# Substitutions in a minibinder against a louse fatty acid-binding protein

The starting design is a 78-residue minibinder that lies against a putative fatty acid-binding protein from Anoplura, the sucking lice. Every structure and binding effect described here comes from computation, not experiment.

Target sequence: MERYLNKKYRLVESENYDEYLKRTKVRLFFRKLEQIVRQTIKLYEKDGKYVFETYWPMVSVSAVFRPGISFDEQRIDGVHVKSIIEFKDNKMIHTQKVNDEETKFVREYSDKQIKTTITCGNVICHRMYARVYER

Starting design: GKEITIPFLYPASDGDSDSSDSEDGYHTVNIIRLRFPDSDDSEESRRLQRLQLIWAANRVENARRQVPNIRIFITVRN

The binder's second strand pairs with a target strand, with V29, I31, R33 and R35 making backbone hydrogen bonds to target V64, S62, S60 and M58, respectively. The binder's helix runs alongside, setting W55 among target F30, L33, W56, V59 and V61 before passing the target segment from Q74 to H80.

Each mutant is built on, and compared with, the best design so far, called the working design. Substitutions are always in the binder.

## N62S

N62S, in the helix, is predicted to improve binding. Serine still rests on target G78 but gives up asparagine's hydrogen bond to the target D77 backbone. Binder N58 takes over that bond and binder Q66 gains one to the G78 backbone, so the smaller residue may let its neighbours settle closer. N62S enters the working design.

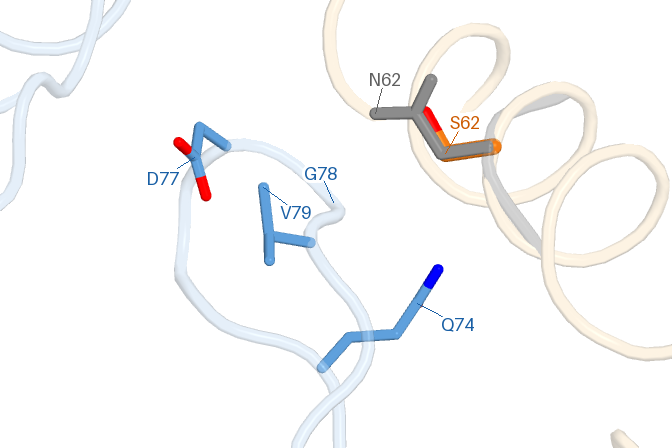
N62S is shown with the old side chain in gray, the new in orange, and target Q74, D77, G78 and V79 in blue. These views use one predicted model apiece and draw its polar contacts as dashes; the description keeps to bonds found in a majority of the models.

## I31Y

I31Y, in the second strand, leaves predicted binding about the same. Tyrosine keeps the backbone pairing with target S62 and adds packing and a hydrogen bond there, but binder R33 loses its own bond to S62. The exchange may cancel out, and I31 stays.

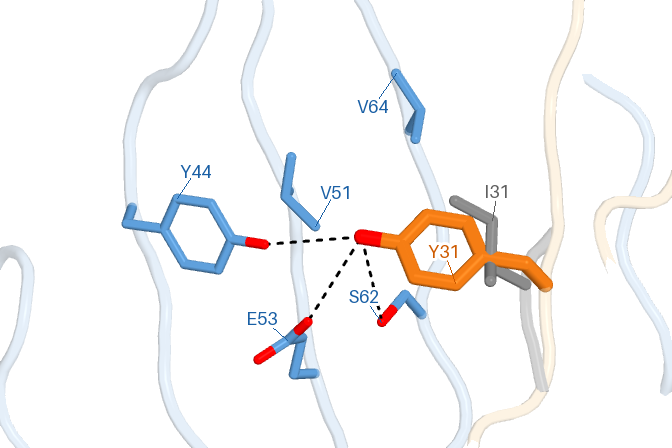
I31Y with target Y44, V51, E53, S62 and V64.

## V29R

Binding is predicted to improve with V29R, on the same strand. The backbone bond to target V64 persists, and the longer side chain reaches target F71, an aromatic surface of the kind arginine often lies against. Binder N30 also gains a hydrogen bond to target Q74, and binder D18 a salt bridge to target R66, so the benefit may be distributed. V29R is carried forward.

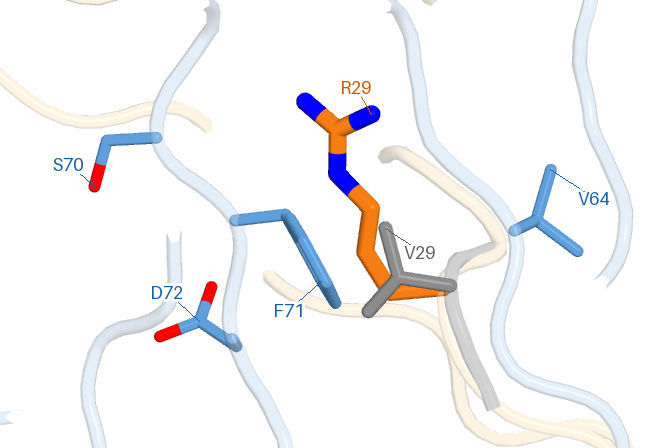
V29R with target V64, S70, F71 and D72.

## N30M

N30M is predicted to impair binding severely. Asparagine at this strand position hydrogen-bonds to target Q74, a role methionine is poorly equipped for. The mutant cannot be placed reliably on the target, so that explanation is tentative. It is discarded.

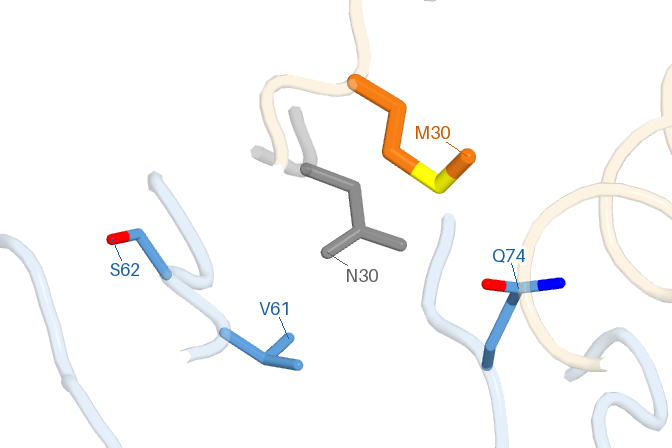
N30M, overlaid on the earlier design's pose, with target V61, S62 and Q74.

## N30Q

N30Q is predicted to improve binding. Glutamine preserves the hydrogen bond to target Q74 and, being one carbon longer, also touches target V61, as binder W55 now does. An amide with extra reach seems to suit this partly polar, partly hydrophobic spot. The working design now carries N62S, V29R and N30Q.

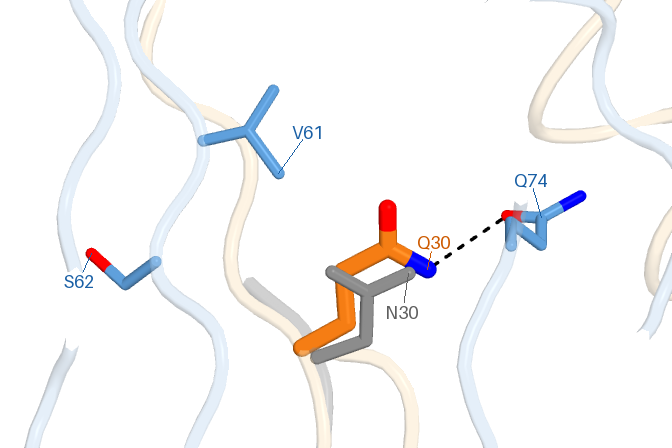
N30Q with target V61, S62 and Q74.

## Q52F

Q52F, in the helix, makes little difference to predicted binding. Glutamine hydrogen-bonds to the backbone of target M58 and V59, whereas phenylalanine nestles against target L33, W56 and V59. Hydrophobic contact apparently just repays the lost bonds, and Q52 remains.

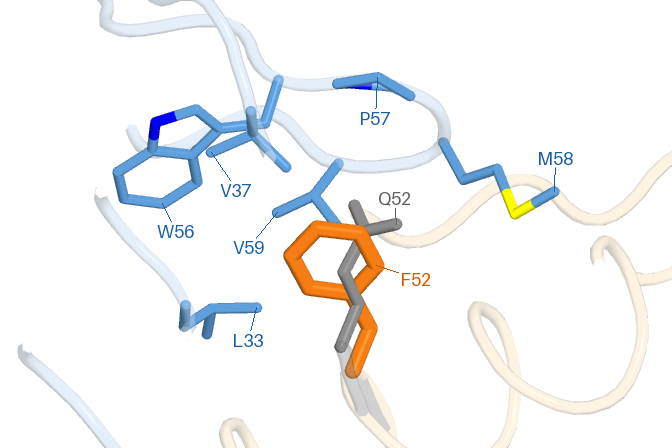
Q52F with target L33, V37, W56, P57, M58 and V59.

## A63L

The helix substitution A63L is predicted to impair binding. Alanine only grazes target Q74, while leucine presses on both Q74 and target H80. Added contact need not help: a bulky hydrocarbon may crowd these polar side chains. The mutant is dropped.

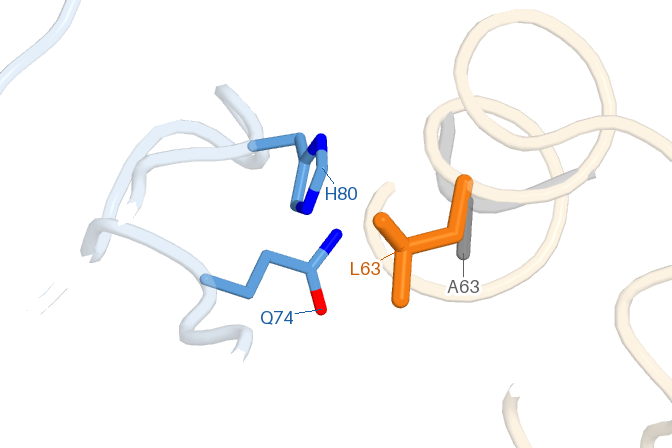
A63L with target Q74 and H80.

## A63N

A63N is also predicted to impair binding. Asparagine sits more fully against target Q74 than alanine does, without forming a hydrogen bond. Since a polar replacement fails too, size is the likelier problem, and alanine stays.

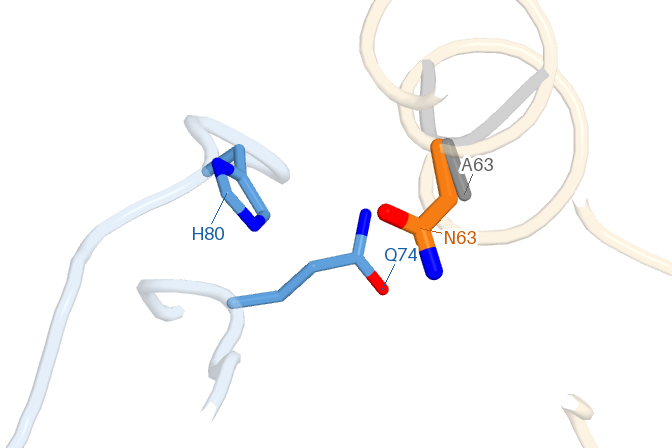
A63N with target Q74 and H80.

## F8Y

With F8Y, in the first strand, the model predicts impaired binding. Phenylalanine in the working design scarcely meets target Q74; tyrosine leans on it and adds a hydrogen bond. Binder N58 meanwhile loses contact with target F30 and D77, which may outweigh the gain. F8 is kept.

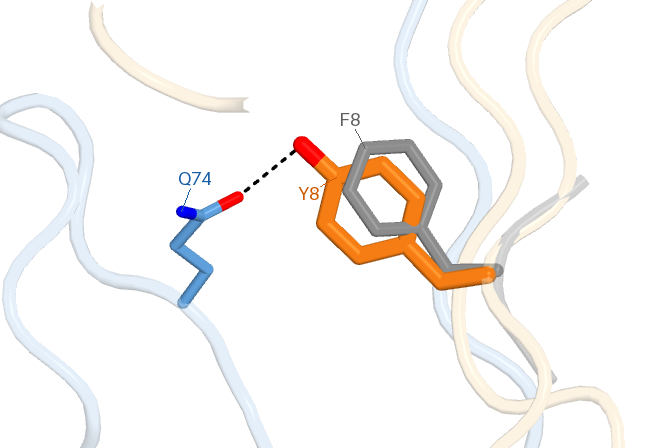
F8Y with target Q74.

## R33E

R33E is predicted to impair binding drastically. From the second strand, arginine forms a salt bridge with target E53 and a hydrogen bond with target S62. Glutamate would put like charges together, a plausible reason why no trustworthy bound arrangement emerges. R33 is retained.

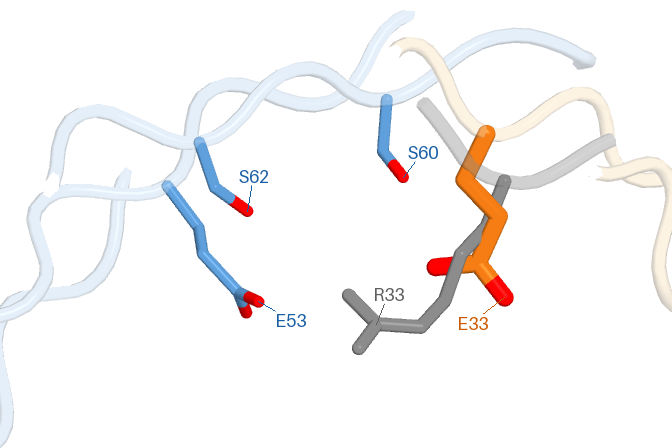
R33E with target E53, S60 and S62.

## I32Y

At the neighbouring position, I32Y is predicted to impair binding. Isoleucine brushes target V59, S60 and V61. Tyrosine covers V61 and hydrogen-bonds to target Q74, but binder Q30 loses its bond to Q74 and binder W55 leaves V61. The ring seems to displace useful contacts, and it is not adopted.

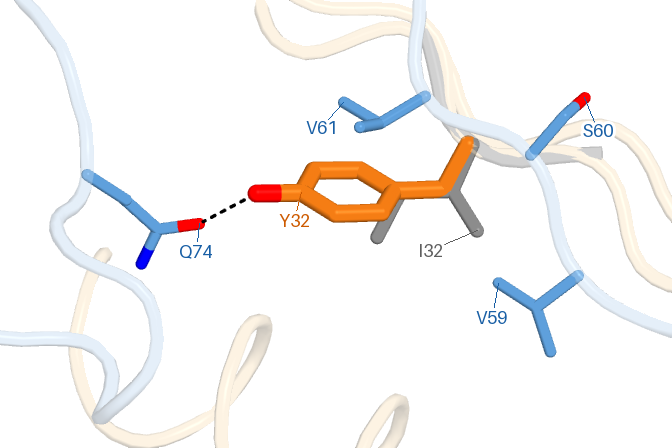
I32Y with target V59, S60, V61 and Q74.

## Q30R

Q30R is predicted to impair binding. Arginine still touches target V61 and Q74 but lacks glutamine's hydrogen bond to Q74. Taken with N30M, this suggests that length alone is insufficient and the amide matters. Q30 stays.

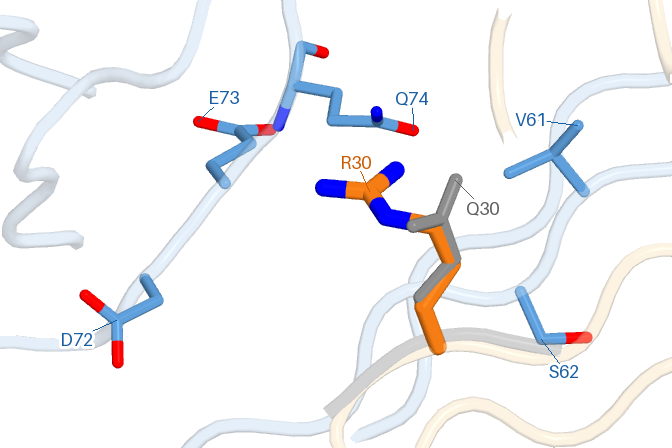
Q30R with target V61, S62, D72, E73 and Q74.

## F36L

Predicted binding barely moves with F36L, in the loop after the second strand. Phenylalanine rests on target M58, while leucine finds no lasting partner. That contact appears dispensable, though the working design keeps F36.

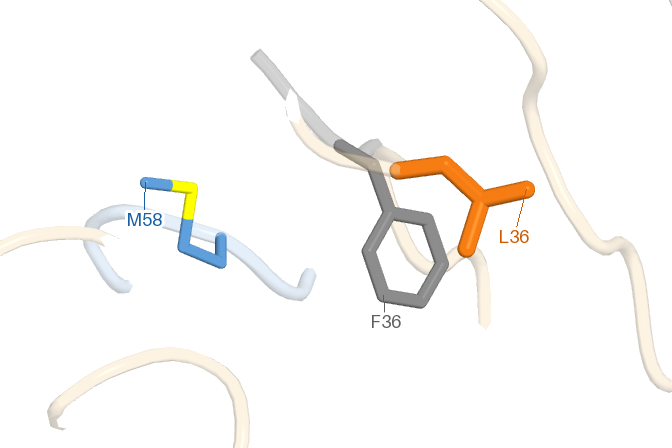
F36L with target M58.

## I54E

I54E, in the helix, has no clear effect on predicted binding. Isoleucine's contact with target F29 disappears, and glutamate makes no stable replacement. The position probably contributes little, and the substitution is set aside.

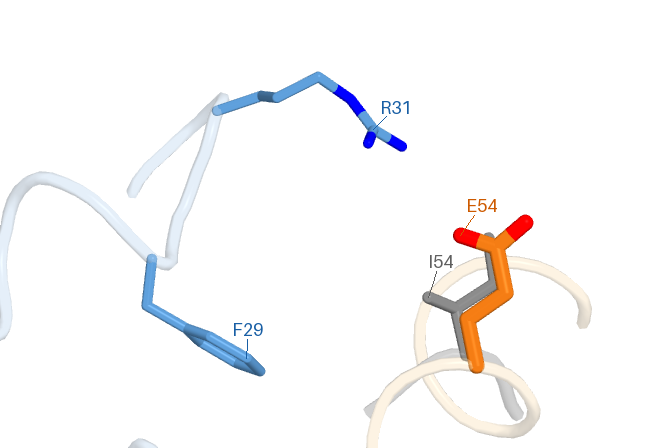
I54E with target F29 and R31.

## R59Q

R59Q is roughly neutral for predicted binding. Like arginine at this helix position, glutamine lies against target Q74 and hydrogen-bonds to the target R75 backbone; it also reaches the target G78 backbone. The positive charge seems unnecessary, but with nothing gained, R59 remains.

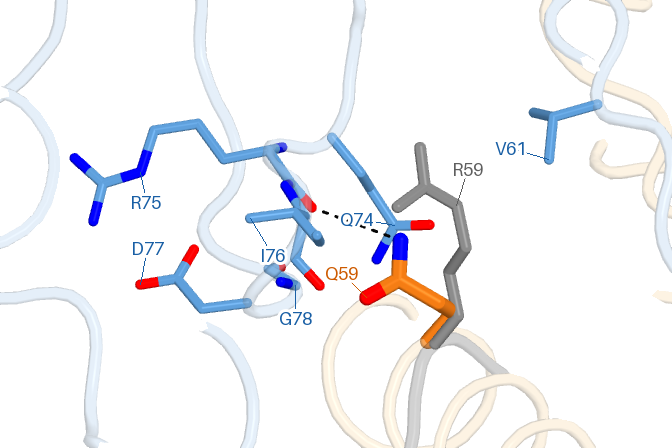
R59Q with target V61, Q74, R75, I76, D77 and G78.

## A63V

The prediction for A63V is impaired binding. Valine bears on target Q74 more than alanine does, and binder Q30 loses its contacts with Q74 and target V61. As with leucine and asparagine, crowding is a reasonable inference, and valine's branching also suits helices poorly. A63 stays.

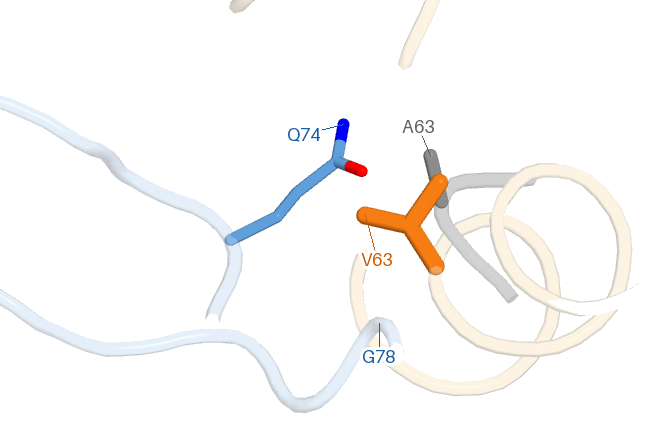
A63V with target Q74 and G78.

## I54K

I54K leaves predicted binding essentially unchanged. Lysine maintains isoleucine's contact with target F29, presumably through its hydrocarbon stem. Either charge is thus tolerated here, and the working design is unaltered.

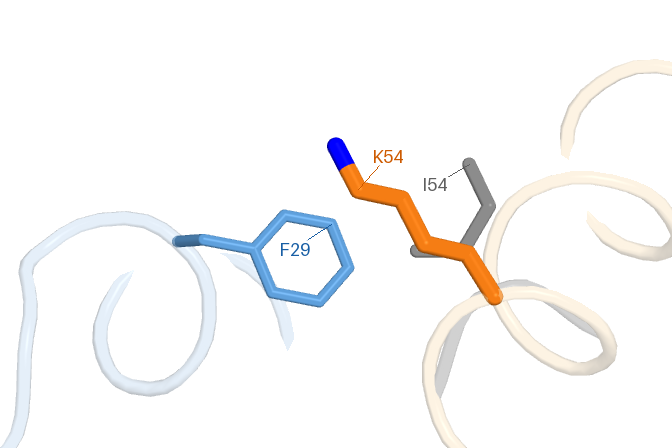
I54K with target F29.

## Q52Y

Q52Y neither improves nor impairs predicted binding appreciably. Like phenylalanine, tyrosine trades glutamine's hydrogen bonds to the target M58 and V59 backbone for packing against target L33, W56 and V59. Its hydroxyl offers no evident advantage, and Q52 is kept.

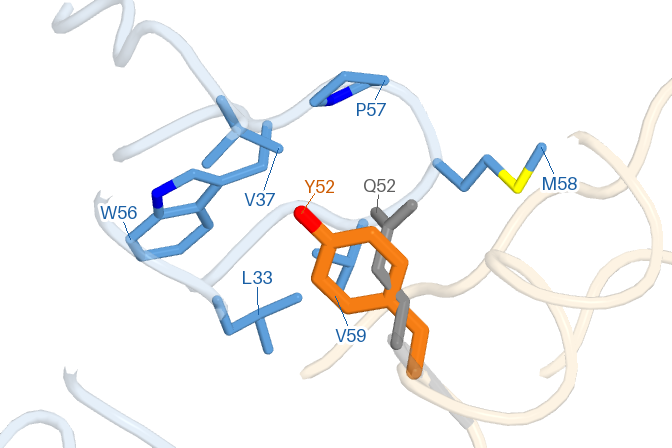
Q52Y with target L33, V37, W56, P57, M58 and V59.

## The final design

The best design overall combines V29R, N30Q and N62S. It is predicted to bind far better than the starting design, and its interface is modelled with confidence.

Final design: GKEITIPFLYPASDGDSDSSDSEDGYHTRQIIRLRFPDSDDSEESRRLQRLQLIWAANRVESARRQVPNIRIFITVRN

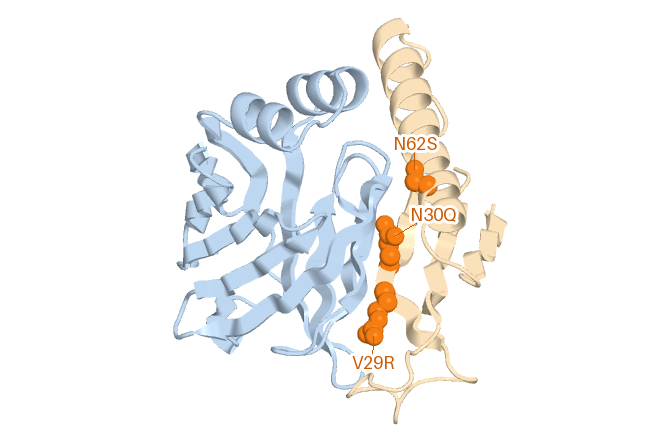
The whole final complex, with the target pale blue, the binder pale orange, and side chains that differ from the start as orange spheres.

## What this target wants from a binder

The predictions favor a binder strand paired with the target from M58 to V64. Along it, they favor arginine at binder position 33, facing target E53; arginine over valine at 29, against target F71; and an amide at 30, preferably glutamine, that bonds to target Q74 while touching V61.

On the binder helix, W55 occupies the target's hydrophobic patch, although no mutant tests its importance. Small residues are favored further along: serine at 62, beside target G78, and alanine at 63. Binder positions 31, 36, 52, 54 and 59 accept the replacements tried without clear gain.

The predictions argue against a negative charge opposite target E53, methionine or arginine at binder position 30, and extra bulk near target Q74 from binder positions 8, 32 or 63. In this region, a new contact often comes at the expense of an existing one.